Interviewer: What surface does this binder cover?

Designer: A patch of loops and helix edges on bacterial KdsC, 3-deoxy-D-manno-octulosonate 8-phosphate phosphatase, where exposed backbone lies beside hydrophobic side chains. All structures and binding outcomes here come from computation, and none has been measured.

Interviewer: The target sequence is MISKTSIKLFITDVDGTLTDGGMYYTKDGEYMKKFNTRDAFGLRLLQDAGIHVAIITGEDSDIVRARAAKMGISKVFLGVSNKLPLVETLCSELNIGLNNVAYIGDDLNDLQVIQNVGLSFAVADAEPQIQSNAGITTLKNGGHGAVREAVNYVLNLKDS

The 64-residue starting minibinder is MRFAVMAARVNPNGAKRLIRFLLDDGYTAEELLEDAEAQVDRYMSREDFEKFKRYLREVERERQ

Each round alters the parent sequence, the best binder so far. What does the first, F3→G/M6→E/N11→Q/D25→L, do?

Designer: Predicted binding is far weaker, with no reliable pose. The binder's M6 had rested on target L139, and its N11 had hydrogen-bonded to target S132's backbone. Disturbing these may outweigh removing D25's charge near target D159.

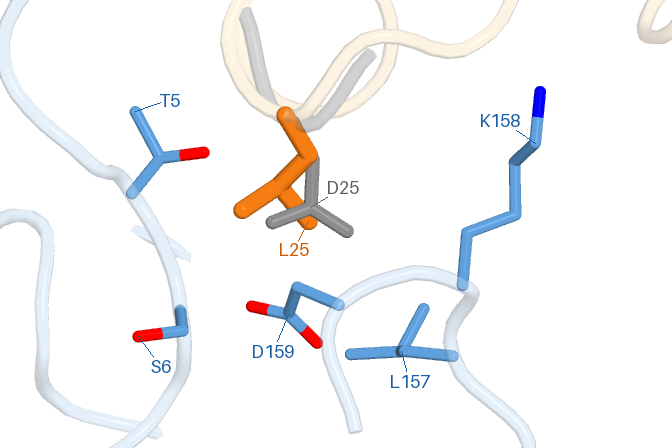
D25→L overlaid on the parent pose near target K158 and D159, with the old side chain gray, the new orange and the target blue. These views use one predicted model apiece and draw its polar contacts as dashes; some don't hold up in repeat predictions, and the text doesn't count them.

Interviewer: What about V10→K alone?

Designer: Predicted affinity falls. The binder's loop valine had no consistent contact, whereas lysine hydrogen-bonds to target T137 and the backbone of Q131. These gains don't explain the decline.

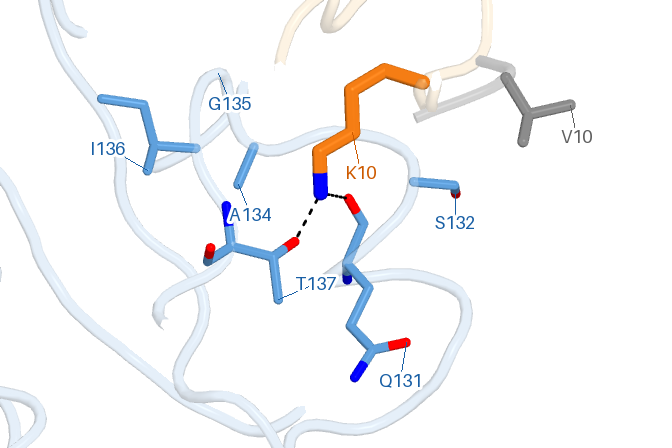
V10→K near target Q131, G135 and T137.

Interviewer: Next is F3→R/R17→V/F21→K/D25→P.

Designer: It badly underperforms in silico and finds no convincing placement. F21, on the binder's second helix, had nestled against target I7, G118, L119 and L157. Lysine probably suits that greasy patch poorly, and proline may distort the helix.

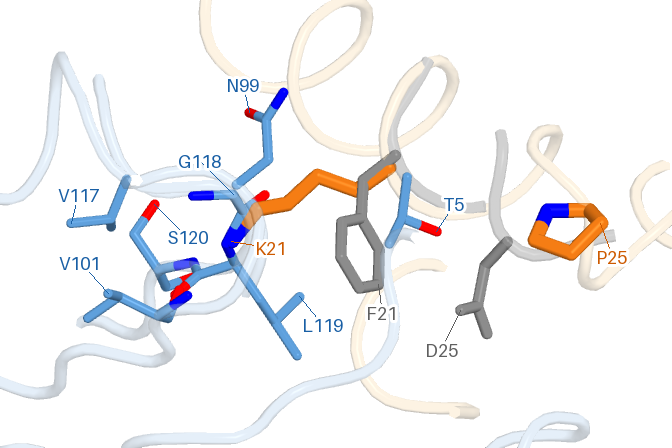
F21→K/D25→P overlaid on the parent pose near target T5, G118 and L119.

Interviewer: And D25→N by itself?

Designer: Predicted binding is stronger, so this becomes the parent sequence. The aspartate sat near target D159, while the neutral amide hydrogen-bonds to target S6. Relief of charge repulsion is a likely reason.

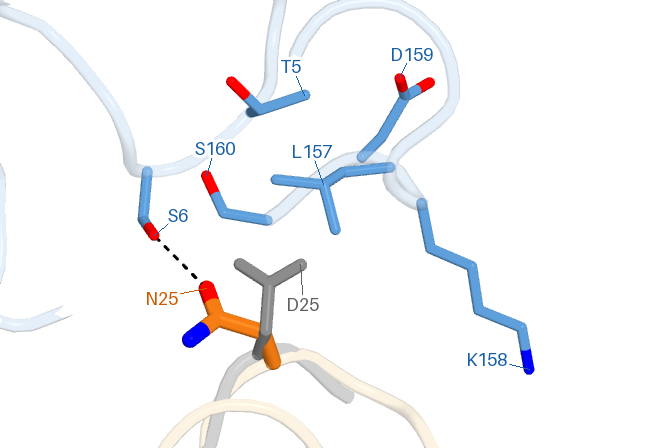
D25→N near target S6 and D159.

Interviewer: How does R2→D/A8→V/F21→M/L22→Y fare?

Designer: The modelled interface deteriorates sharply, leaving no trustworthy pose. Binder R2 and L22 had only grazed the target, and A8 had no regular partner. Losing F21's broad ring is a plausible cause, though it isn't isolated.

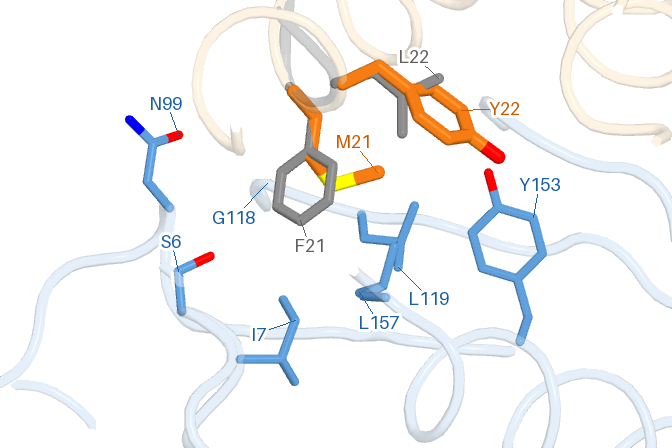
F21→M/L22→Y overlaid on the parent pose near target I7, L119 and L157.

Interviewer: Then F3→W/L18→H/G26→W/Y27→W?

Designer: Predicted affinity falls steeply, and the placement is uncertain. Binder L18 had lain against target G135 and I136, while G26 and Y27 held target K158. Histidine adds polarity to a hydrophobic contact, and tryptophans may crowd that binder loop.

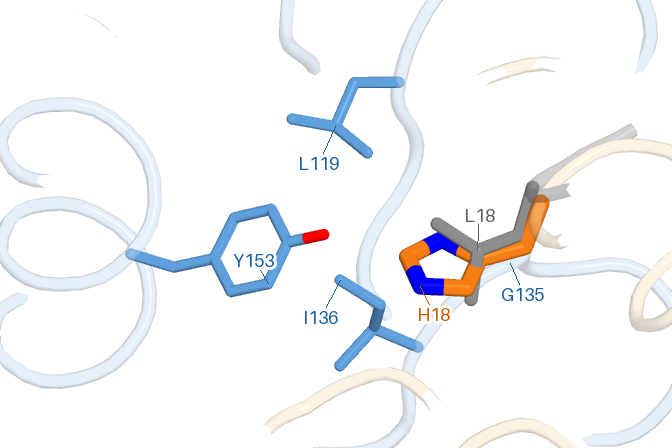
L18→H near target G135 and I136.

Interviewer: What happens with A8→T/R9→Y/R17→N/F21→Q?

Designer: Predicted binding is much weaker, again without a dependable pose. In this parent, binder R9 hydrogen-bonds to target Q131, and R17 to target Q115's backbone. Their replacements may lack the reach, and glutamine offers F21's hydrophobic neighbours little.

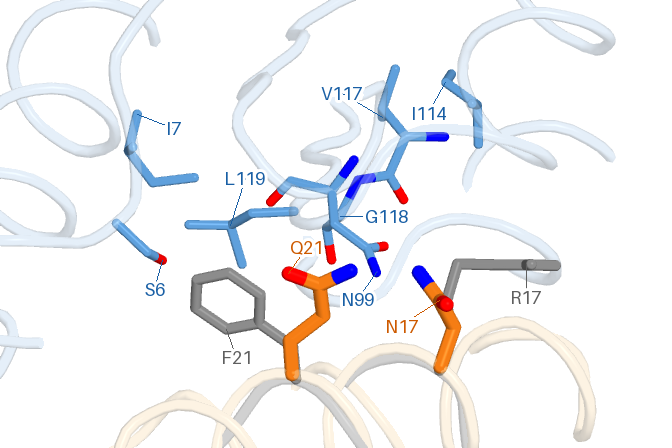
F21→Q/R17→N overlaid on the parent pose near target I7, I114 and L119.

Interviewer: Take F3→W/A7→M/Y27→H/E31→D.

Designer: This underperforms heavily in silico, and no clear pose emerges. Binder Y27 and E31 had both engaged target K158, the glutamate through a salt bridge. Shorter side chains could loosen that hold, or added bulk on the first helix could interfere.

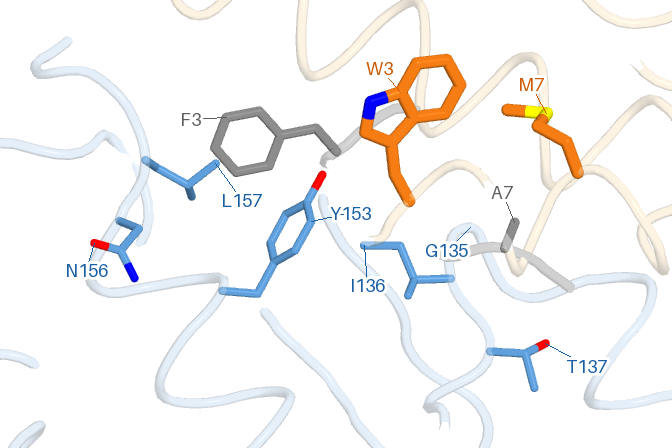
F3→W/A7→M overlaid on the parent pose near target I136 and Y153.

Interviewer: What comes of M6→Q/V10→K/G14→T/D48→E?

Designer: The modelled interface improves, and all four substitutions enter the parent sequence. Binder Q6 trades methionine's contact with target Y153 for packing on I136 and a hydrogen bond to T137's backbone. K10 bonds to target T137 and the backbones of Q131 and A134. T14 bonds to target S132's backbone and rests on N133 and A134, which glycine only skimmed. E48 has no steady partner. Exposed backbone carbonyls suit such hydrogen-bond donors, though no substitution earns the credit alone.

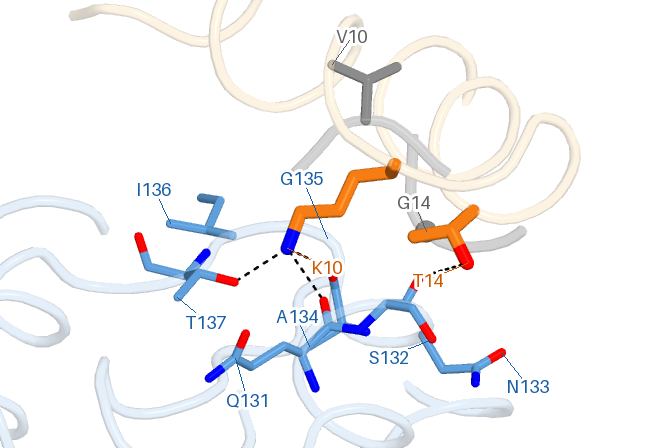
G14→T/V10→K along target Q131 to T137.

Interviewer: Does N13→R matter?

Designer: Predicted affinity is essentially unchanged, and the parent stays. Neither side chain at this second-helix position keeps contact with the target.

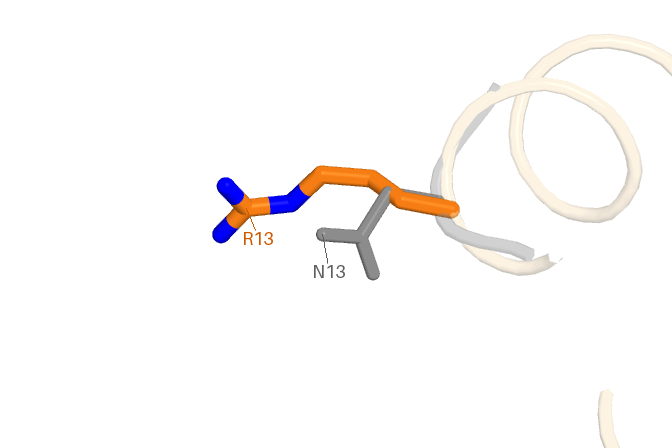
N13→R, with no target residue near enough to draw.

Interviewer: Now M1→F/Q6→E/L18→R/Y27→F.

Designer: Predicted binding is far weaker, with no credible pose. Glutamate lacks the donor group Q6 offered target T137's backbone, and phenylalanine lacks the hydroxyl Y27 presumably offered target K158's. Arginine also brings charge where binder L18 met target G135.

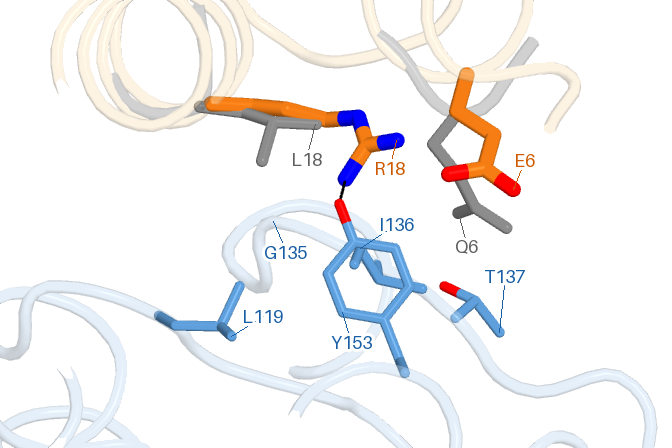
L18→R/Q6→E near target G135, I136 and T137.

Interviewer: And M1→I/L18→F/F21→M/E31→K?

Designer: The modelled interface deteriorates greatly. The binder shifts, and although its F18 reaches target L119 and I136, M21 loses the ring's contacts with I7 and G118. K31 gives up the salt bridge to target K158. Extra packing in one place apparently cannot cover such losses.

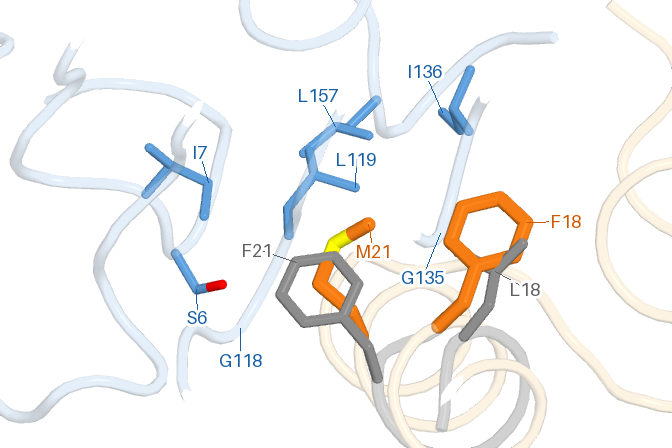
F21→M/L18→F near target I7, L119 and I136.

Interviewer: How about F3→N/Q6→I/N11→L/E31→R?

Designer: Predicted affinity drops a long way. Binder N3 hydrogen-bonds to target Y153 but gives up the ring's packing there and on I136. The nonpolar I6 and L11 lose the bonds to target backbone, as does the unchanged T14, and R31 cannot pair with target K158.

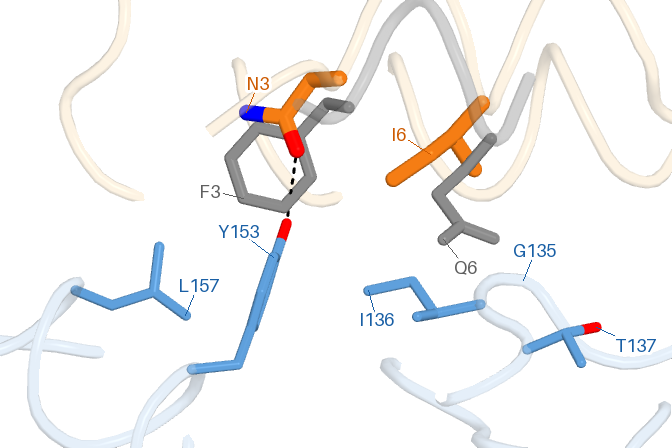
Q6→I/F3→N near target I136, T137 and Y153.

Interviewer: Consider F3→Y/Q6→Y/K10→L/R17→E.

Designer: It underperforms severely in silico, and its position is unresolved. Binder Q6, K10 and R17 had all bonded to target backbone between Q131 and T137. Leucine and glutamate side chains cannot donate those bonds, which may unseat the binder.

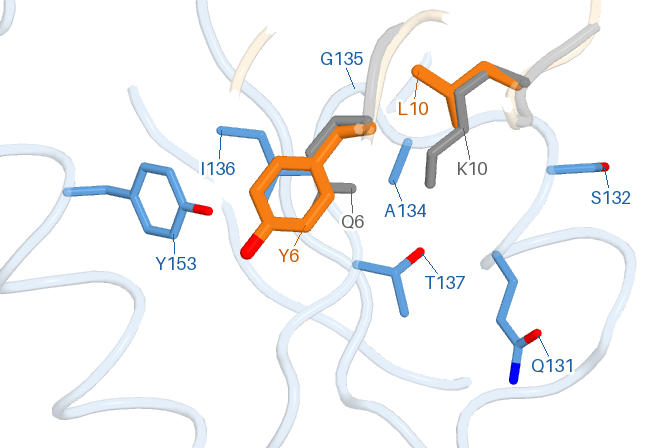
Q6→Y/K10→L overlaid on the parent pose near target Q131, A134 and T137.

Interviewer: What does M1→V/Q6→Y/T14→G/E48→D give?

Designer: Much weaker predicted binding. Binder V1 loses methionine's contacts with target Y153 and N156. Y6 lies against target I136 and T137 without glutamine's hydrogen bond, and G14 gives up threonine's bond to target S132. Packing alone seems a poor replacement here.

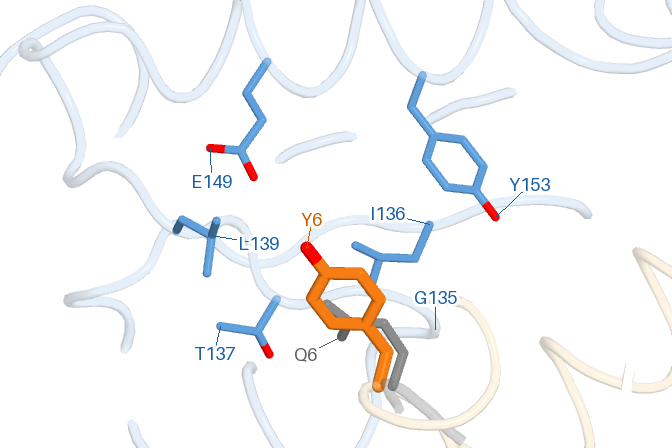
Q6→Y near target I136 and T137.

Interviewer: Suppose the only substitution is the reversal K10→V.

Designer: Predicted affinity falls sharply. Valine touches target S132 but loses the bonds to Q131, A134 and T137, and binder T14 loses its bond to S132. Since lysine hurt the starting design, its value appears to depend on context, perhaps on binder Q6 and T14.

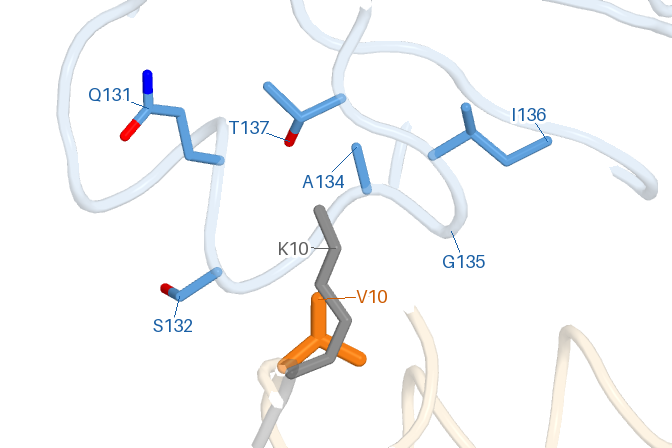
K10→V near target Q131, S132 and T137.

Interviewer: Next, F3→G/L18→F/F21→L/N25→D.

Designer: The modelled interface deteriorates drastically, with no settled pose. Glycine strips away the binder ring that covered target I136 and Y153, leucine shrinks the side chain facing target L119, and aspartate restores the charge near target D159. Any could contribute.

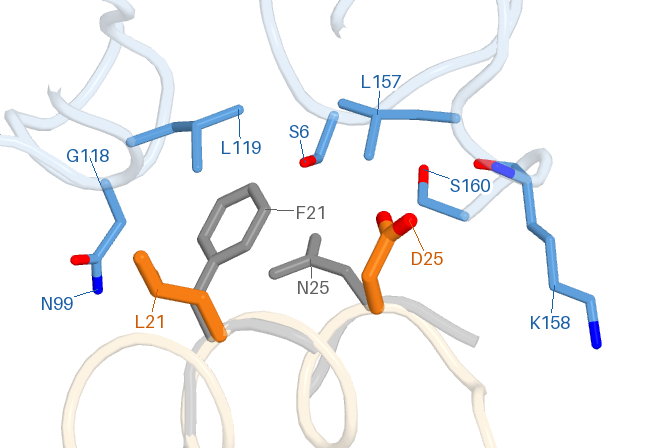
N25→D/F21→L overlaid on the parent pose near target S6, L119 and L157.

Interviewer: And N13→R/N25→A/E34→R/Y43→E?

Designer: It outperforms the parent sequence in silico and replaces it. Binder A25 gives up the bond to target S6 and just brushes K4 and T5, while binder D24 gains a backbone-to-backbone bond with T5. The other substituted positions have no steady contact before or after. Alanine might let the helix end sit better, but the contacts leave the cause open.

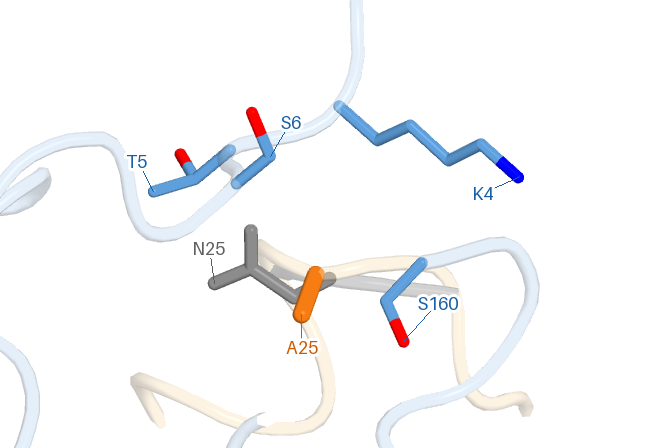
N25→A near target K4, T5 and S6.

Interviewer: What about K51→R?

Designer: Predicted binding is about the same, so the parent stays. This fourth-helix position keeps its charge and makes no lasting target contact either way.

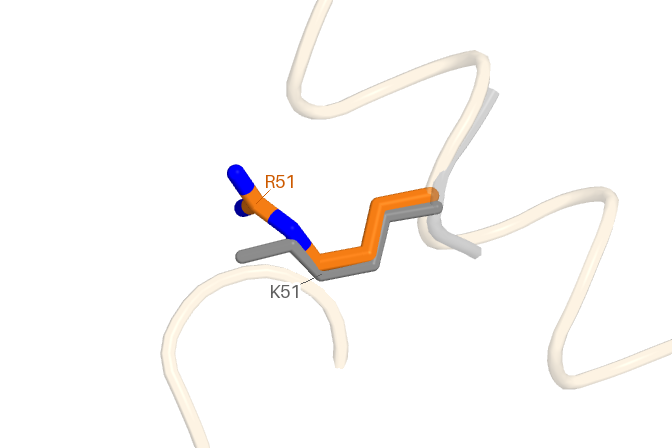
K51→R, with no target residue near enough to draw.

Interviewer: Which design is best overall?

Designer: The one carrying M6→Q/V10→K/N13→R/G14→T/D25→A/E34→R/Y43→E/D48→E. Its predicted binding is far stronger than the starting design's, and its interface is modelled with confidence.

Its sequence is MRFAVQAARKNPRTAKRLIRFLLDAGYTAEELLRDAEAQVDREMSREEFEKFKRYLREVERERQ

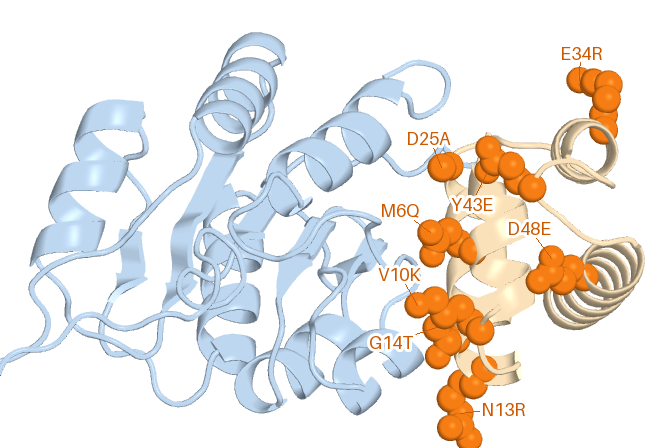
The final complex, with the target pale blue, the binder pale orange and side chains that differ from the start as orange spheres.

Interviewer: So what does this target want from a binder?

Designer: The predictions favor hydrogen-bond donors along the target's backbone from Q131 to T137, supplied by binder Q6, K10, N11, T14 and R17. K10 has the most direct support, though only in the later context.

They also favor hydrophobic packing alongside: binder F21 against target I7, G118, L119 and L157, L18 against G135 and I136, and F3 against I136, Y153 and L157. Binder G26, Y27 and an acidic E31 hold target K158, and position 25 does better small and neutral.

The predictions argue against an acid near target D159, a positive charge at binder position 31, nonpolar replacements for the donors, and smaller or polar replacements for F21. Apart from the evidence at positions 10 and 25, these preferences rest on grouped substitutions, so each is an inference.